# Nanobody mutations against a type 12 methyltransferase

The target is methyltransferase type 12 from Hymenobacteraceae.

Target sequence: MTSSSATSDPLGRALTAYLRGDKSATLTVHTNVSEDEPLPASYFFRSLWEMPDLERRALEECQGRVLDLGAGAGAHALELQNRGFSVRALDVSAGAVQVMHERGVREVAHHNLFDIPATGEQFDTILMLMNGLGLVGTLEGLARFLKHARGFLAPGGQILATSSDVAYLYEDEEGALLIDLNGPYYGEIEYAMTYEGEMGTPFQWLFVEASILQDYAEEAGYELEIVAEDEQQQYLARLTLSAGAHDVNQ

Starting nanobody, numbered sequentially along the chain: EVQLLESGGGEVQPGGSLRLSCAASGFTFSKYSMSWYRQAPGKQREWVSTIFYSGSTKYAESVKGRFTISRDNAKNTLYLQMSSLRAEDTAVYYCARGNEFIWDVKDDELVSVWGQGTLVTVKP

A model of the two together, with the target as the first chain:
């Protein structure tokens, strides 16, 4: 077996512990470019007024039927349900999916975003928060996702996603940028999580500067709007499909 | 080991000024947002000000125009220049380092490292 069942899901274990009353449940986040950082499970259970401004703004911009990608403990999905939205929440963590079920998220699915069944179901808003564009892993994954999302983005639908420019993580103590130009794009960061001494499988998380996102959006036939930015250099982007540029030309 | 060490507290008359310092060690200071918090006796700890790694600043309404947060990345030091001090500014002041990527200036649960604090007392 590639792993024992629950031991490869530190996120799901931390969220489950929090739901069961351990309010101090905390993950450690590891990357290839930064020092280890704590991530309290409580962050995933924040109410509307505890959410960052970009997340609150994204919720205000939601329309129609919503697909929440990387939904975690379901904080955004629950808020949208309370507002009367039809929401499907998706996560790759089986523990997160179970937590969302127990919290009353009505539609939860355990899927990778690239494995969403081709059912013909379409969504008016695809939501990717908490730097959630990172789910695509790499710039190549971004291109694949934008193409893939056409299959379940309703006419007039939108993708609302957050991301950041993280070049500053490559600065040395003198301020010089130490980026390997022969390597992958600097925003393709390796991540792993540890909970109670057990480390999950490493994964890639994409942070993409807005100008690069613009290029990929145009290539995939989307228009990009930067809806808001914060003082931590995160942004909320809206992607909508362009009018057909390849219609019959005169 | 990550450490934050505050200094500069003391007693001051109303309307007076103090400058607090926070010496940081054990991490790459320039990559982190840094904040000041304060706690008056018997009160909850409250956010005072944040300076982001970009140099942008934010302040609680109660201190806008009177306090100035700054940093010297070459010296790994965070500062709080306080002026026009009032009795309600009496508190223990804490230096705090935020988490990367998920920093919310008003949420002390996202503070990754706290200092020990320095007492500011505003006397009549």
């Amino acid at each position: 077996m590639t792993s024992s069942s629950a031991t490869s899901d530190p996120l799901g274990r931390a969220l489950t512990a929090y739901l069961r009353g351990d309010k101090s449940a905390t993950l450690t986040v590891h990357t290839n470019v930064s020092e280890d950082e704590p991530l309290p499970a409580s962050y995933f259970f924040r109410s509307l007024w505890e959410m960052p401004d970009l997340e609150r703004r994204a919720l205000e911009e939601c329309q129609g039927r919503v697909l929440d990608l990387g939904a975690g403990a379901g904080a955004h999905a629950l808020e949208l349900q309370n507002r009367g939205f039809s929401v499907r929440a998706l996560d790759v963590s089986a523990g997160a999916v179970q937590v969302m079920h127990e919290r009353g998220v009505r539609e939860v699915a355990h899927h990778n975003l690239f494995d969403i069944p081709a059912t013909g179901e379409q969504f008016d808003t695809i939501l990717m928060l908490m730097n959630g564009l990172g789910l695509v892993g790499t710039l190549e994954g971004l291109a694949r996702f934008l193409k893939h999302a056409r299959g379940f983005l309703a006419p007039g639908g939108q993708i609302l996603a957050t991301s950041s420019d993280v070049a500053y993580l490559y600065e040395d103590e003198e301020g010089a940028l130490l980026i390997d130009l022969n390597g992958p794009y600097y925003g393709e960061i390796e991540y792993a999580m540890t909970y109670e001494g057990e480390m999950g499988t490493p994964f890639q998380w994409l942070f993409v500067e807005a100008s690069i996102l613009q290029d990929y959006a145009e290539e995939a036939g989307y228009e990009l709007e930067i809806v808001a930015e914060d003082e931590q250099q995160q942004y909320l982007a809206r992607l909508t499909l362009s009018a057909g540029a390849h219609d019959v030309n005169q | 080991e990550v450490q934050l060490l505050e200094s500069g507290g003391g007693e001051v008359q109303p309307g007076g000024s103090l400058r607090l310092s926070c010496a940081a060690s054990g991490f790459t200071f320039s990559k982190y947002s840094m904040s000041w918090y304060r706690q008056a006796p018997g009160k909850q700890r409250e956010w005072v000000s944040t300076i982001f790694y970009s140099g942008s600043t934010k302040y609680a309404e109660s201190v806008k125009g009177r306090f100035t947060i700054s940093r010297d990345n070459a010296k790994n030091t965070l500062y709080l220049q306080m002026s026009s001090l009032r009795a309600e500014d009496t508190a223990v002041y804490y230096c705090a380092r935020g988490n990367e990527f998920i920093w919310d200036v008003k949420d002390d649960e996202l503070v990754s490292v706290w200092g020990q604090g320095t007492l500011v007392t505003v006397k009549p």

All structures and binding effects described here are computed predictions, not measurements.

## Round 1

What does W103S, in the binder's CDR3, do to the starting design?

Result: It comes out behind in the prediction. The binder's Trp103 lies against target Gln232 and hydrogen-bonds to it through the backbone. The serine variant cannot be placed reliably on the target, so the loss of a broad aromatic surface is only a likely explanation. The starting design remains the baseline, the best design so far.

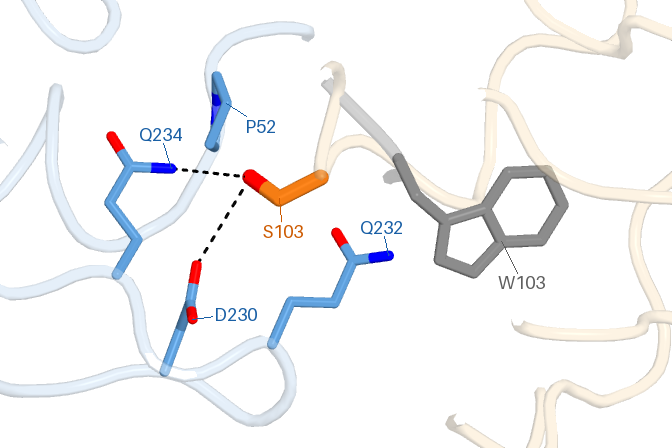
W103S with target Pro52, Asp230, Gln232 and Gln234, showing the old side chain in gray, the new one in orange and target residues in blue. In every panel, a dashed line is a polar contact in that particular model; the text counts only contacts that most of the models share.

## Round 2

How does the design respond to S54T, which adds a methyl group in CDR2?

Result: The mutation is predicted to be harmless but no advance, and the baseline stays. Binder Ser54 only grazes target Glu231 and Gln233, whereas threonine hydrogen-bonds to the Glu231 backbone and rests against Gln233. Elsewhere, binder Tyr32 loses its hydrogen bond to target Glu37, and binder Ser112 leaves target Pro38. The gains and losses may cancel.

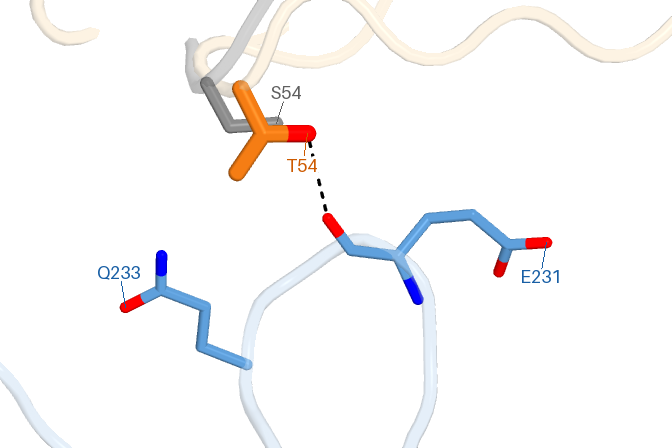
S54T beside target Glu231 and Gln233.

## Round 3

What is the effect of N99P + W103Y, both in CDR3?

Result: The pair underperforms in silico and is dropped. In the baseline, binder Asn99 touches target Pro38 and hydrogen-bonds to its backbone, while binder Trp103 meets target Gln232. The variant yields no dependable model of the complex. Proline restricts the loop and cannot donate a hydrogen bond, which could matter here, but neither mutation is tested alone.

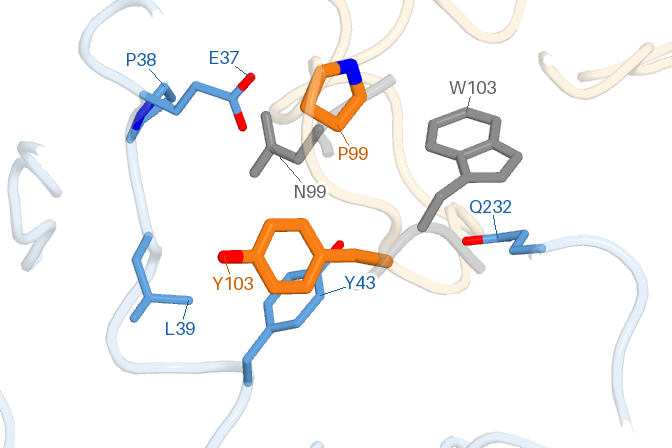
N99P + W103Y with target Glu37, Pro38, Leu39, Tyr43 and Gln232.

## Round 4

What happens when F52H exchanges one ring for another in CDR2?

Result: F52H is predicted to be harmful, so phenylalanine stays. Binder Phe52 sits against target Glu231 and Gln232, polar residues whose side chains also contain nonpolar carbon. The smaller, more polar histidine may cover such a surface less well, although its contacts cannot be modelled with confidence.

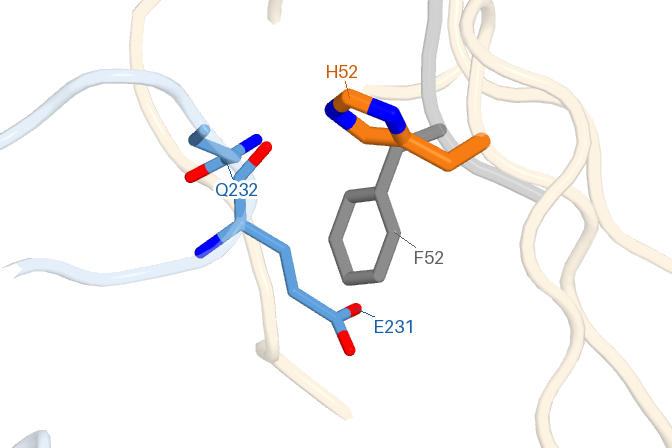
F52H next to target Glu231 and Gln232.

## Round 5

How does F52L + D107A, spanning CDR2 and CDR3, compare with the baseline?

Result: It falls behind in the prediction and is set aside. Binder Asp107 has no lasting contact with the target, while leucine removes the flat Phe52 ring that meets target Glu231 and Gln232. That makes position 52 the likelier cause, but the variant's placement is uncertain, and Asp107 could matter for loop shape.

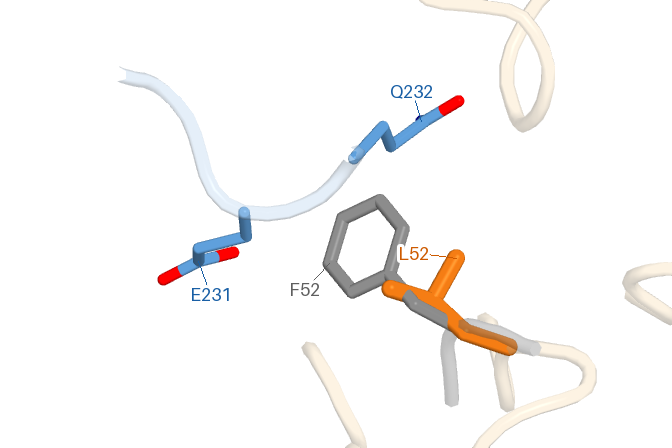
F52L with target Glu231 and Gln232.

## Round 6

What follows from F27Y + N99S, in CDR1 and CDR3?

Result: This variant underperforms the baseline in silico and is not kept. Binder Phe27 makes only glancing contact with target Glu35, whereas binder Asn99 hydrogen-bonds to the backbone of target Pro38. Serine may be too short to keep that bond. With paired mutations and no trustworthy structure, this remains a guess.

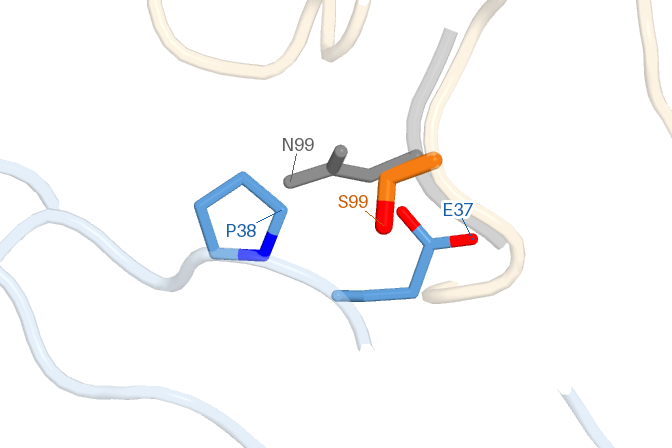
N99S near target Glu37 and Pro38.

## Round 7

Where does Y53F + E109T, in CDR2 and CDR3, leave the design?

Result: The combination is predicted to be harmful, and the baseline holds. Binder Tyr53 contacts target Tyr168 and Gln232 and hydrogen-bonds to the Gln232 backbone; binder Glu109 hydrogen-bonds to target Ser42. Phenylalanine lacks the hydroxyl and threonine has less reach, so both bonds may be lost, but the modelled complex is too uncertain to tell.

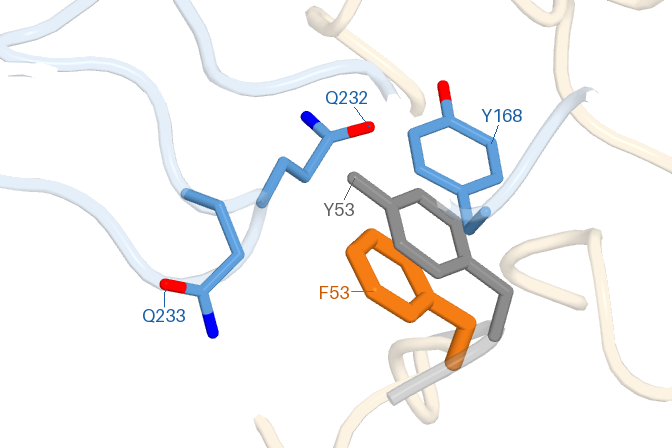
Y53F with target Tyr168, Gln232 and Gln233.

## Round 8

What do the smaller rings of Y53H + W103Y do in CDR2 and CDR3?

Result: The pair comes out ahead in the prediction and becomes the baseline. Binder His53 stays against target Tyr168 but gives up tyrosine's packing and hydrogen bond with Gln232. Binder Tyr103 trades tryptophan's Gln232 contacts for target Pro52 and Gln234, and binder Arg97 loses its salt bridge to target Glu37.

Aromatic rings often sit well against proline, which may help. Still, the contacts do not clearly explain the gain, and neither mutation can claim it alone.

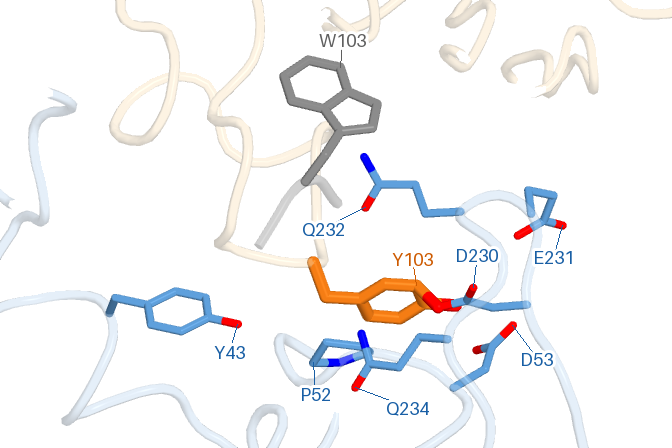
W103Y among target residues including Tyr43, Pro52, Gln232 and Gln234.

## Round 9

How does S54T fare in CDR2 on this baseline?

Result: Here it is predicted to be helpful, and it is carried forward. Binder Ser54 now already hydrogen-bonds to the backbone of target Glu231. Threonine keeps that bond and adds packing against Gln232 and Gln233. Binder Glu100 also gains a backbone hydrogen bond to target Glu37, while binder Ser112 leaves target Pro38.

The extra methyl plausibly fills space beside an established bond. Since the same mutation is neutral in round 2, its value appears to depend on its surroundings.

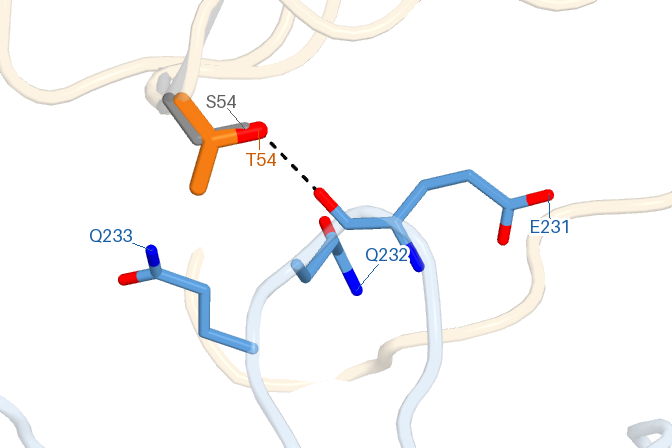
S54T with target Glu231, Gln232 and Gln233.

## Round 10

What comes of H53Y + I102F, which restores a CDR2 tyrosine and adds a ring to CDR3?

Result: The variant is about level with the baseline in silico and is not adopted. Binder Tyr53 regains its packing and hydrogen bond with target Gln232, and Phe102 meets the same target residues as isoleucine, Leu39 and Tyr43. Binder Glu100 picks up target Tyr168 and binder Lys106 picks up target Glu50, but binder Lys58 loses target Glu231. Added contacts need not improve predicted binding.

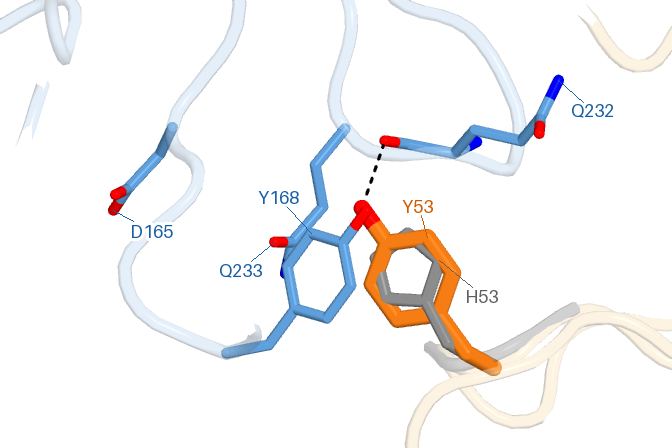
H53Y with target Asp165, Tyr168, Gln232 and Gln233.

## Round 11

How do the larger side chains of H53W + E100Y, in CDR2 and CDR3, perform?

Result: They come out behind in the prediction, leaving the baseline unchanged. Binder Trp53 keeps target Tyr168 and adds Gln232. Binder Tyr100 removes a negative charge near target Glu37, lies against Ser34, Glu37, Tyr168 and Leu169, and adds a backbone hydrogen bond to Tyr168. Binder Lys31 and Ser112 gain contacts too.

These apparent gains do not explain the outcome. One or both bulky rings may impose strain.

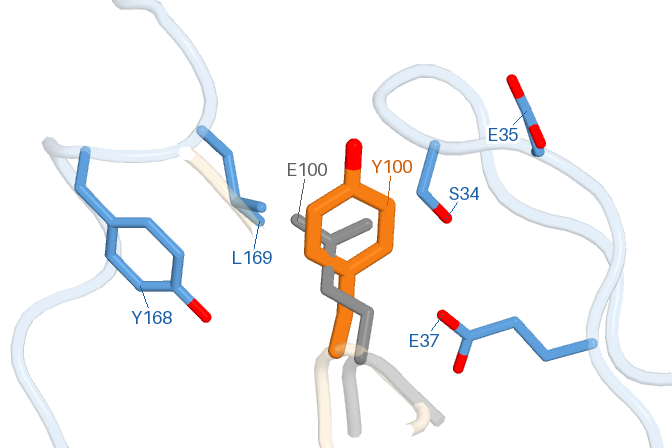
E100Y with target Ser34, Glu35, Glu37, Tyr168 and Leu169.

## Round 12

What does F52T + H53Y do at neighboring CDR2 positions?

Result: It underperforms by a wide margin in silico and is discarded. In the baseline, binder Phe52 covers target Glu231 and Gln232, and binder His53 meets target Tyr168. No reliable binding arrangement emerges for the variant. Tyr53 is tolerated in round 10, so suspicion falls on the small, branched threonine, in keeping with the other variants that lack Phe52.

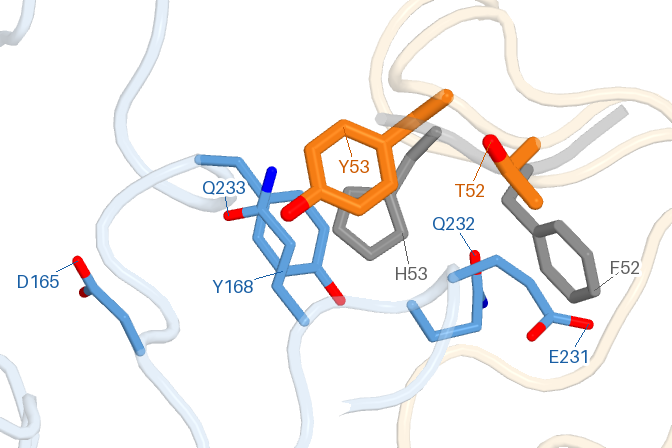
F52T + H53Y with target Asp165, Tyr168, Glu231, Gln232 and Gln233.

## Round 13

What happens when G26R + E100L alters the charge of CDR1 and CDR3?

Result: The pair outperforms the baseline in silico and replaces it. Binder position 26 only brushes target Glu35, whether glycine or arginine. Binder Leu100 keeps glutamate's contact with target Leu169 and its backbone hydrogen bond to Glu37, while adding packing against Glu37 and a backbone hydrogen bond to Tyr168. Binder Glu109 also reaches target Pro40.

Leucine may relieve repulsion from Glu37 without tyrosine's bulk, though arginine's charge could also help near this acidic surface.

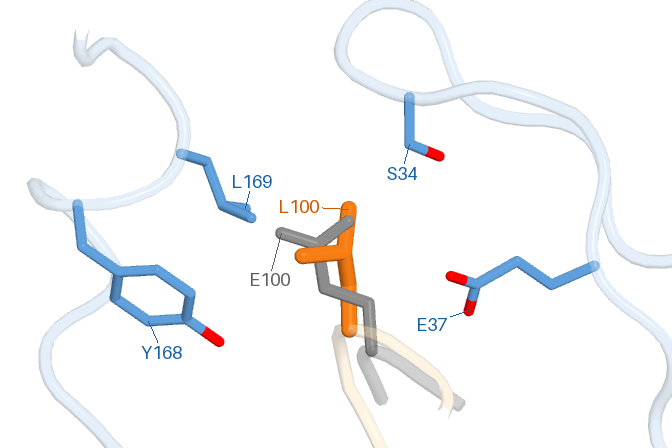
E100L with target Ser34, Glu37, Tyr168 and Leu169.

## Round 14

What is the effect of K31E, a charge reversal in CDR1?

Result: The prediction is essentially unchanged, and the baseline keeps lysine. Binder Lys31 touches target Leu169 and Glu171 and hydrogen-bonds to the Leu169 backbone. Glutamate loses that bond and rests against Tyr168 and Leu169. Packing by a long side chain may matter more here than the sign of its charge.

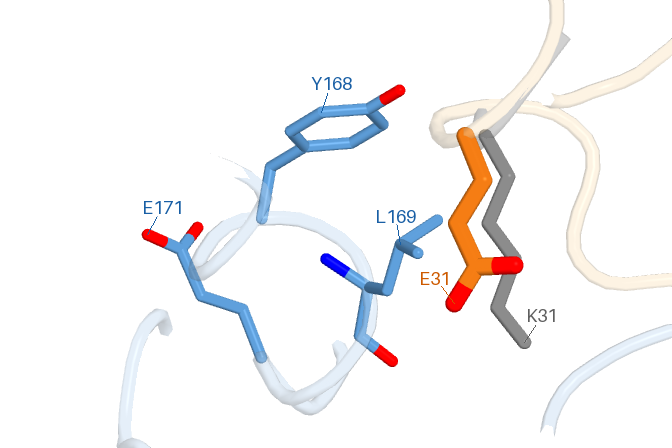
K31E beside target Tyr168, Leu169 and Glu171.

## Round 15

How does S30R + F101W, in CDR1 and CDR3, compare with the baseline?

Result: The pair is predicted to be helpful, and both mutations are kept. Binder Ser30 scarcely reaches target Glu171, whereas arginine lies along Glu171, Glu174 and Gly175 and hydrogen-bonds to the Glu173 backbone. Binder Trp101 retains phenylalanine's contacts with target Thr31, Leu169 and Phe207 but loses Ile189. It adds Val29, Val33, Ser34, Glu37 and Tyr191, with a hydrogen bond to Ser34.

Elsewhere in the binder, Arg97 regains its salt bridge to target Glu37, Leu100 loses its backbone hydrogen bonds, and Glu109 leaves target Pro40. Arginine plausibly suits the acidic loop and tryptophan the largely hydrophobic pocket, but their contributions cannot be separated.

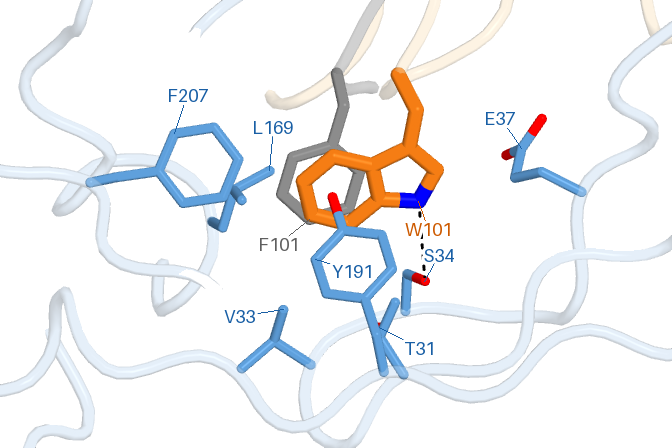
F101W with target Thr31, Val33, Ser34, Glu37, Leu169, Tyr191 and Phe207.

## The best design in the series

The round 15 design carries G26R + S30R + Y53H + S54T + E100L + F101W + W103Y. It comes out far ahead of the start in the prediction, and its interface is modelled with confidence.

Final sequence: EVQLLESGGGEVQPGGSLRLSCAASRFTFRKYSMSWYRQAPGKQREWVSTIFHTGSTKYAESVKGRFTISRDNAKNTLYLQMSSLRAEDTAVYYCARGNLWIYDVKDDELVSVWGQGTLVTVKP

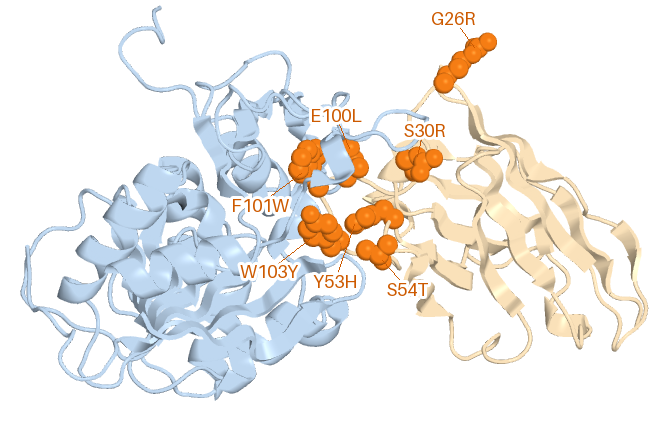
The whole final complex, with the target in pale blue, the binder in pale orange and side chains that differ from the start as orange spheres.

## What this target wants from a binder

The predictions favor a hydrophobic center in CDR3: Leu100 against target Glu37 and Leu169, a large aromatic at 101 reaching target Tyr191 and Phe207, and nonpolar residues at 102 and 110 against target Tyr43. The best design flanks this center with Asn99, bonded to the backbone of target Pro38, and an aromatic at 103 beside target Gln232 and Gln234.

In CDR2, they favor Phe52 and Thr54 along target Glu231 to Gln233, with histidine or tyrosine at 53 against target Tyr168. Positive binder residues appear to suit the acidic patches: Arg30 by target Glu171 to Glu174, Lys58 by Glu231, and Arg97 by Glu35 and Glu37. Binder Asp104 pairs in turn with target Arg46, while binder position 31 tolerates either charge.

The clearest predicted liabilities are replacing Phe52 and shrinking position 103 to serine. Paired mutations suggest, less firmly, that a binder should also avoid replacing Asn99, leaving an acid at 100, or combining Trp53 with Tyr100.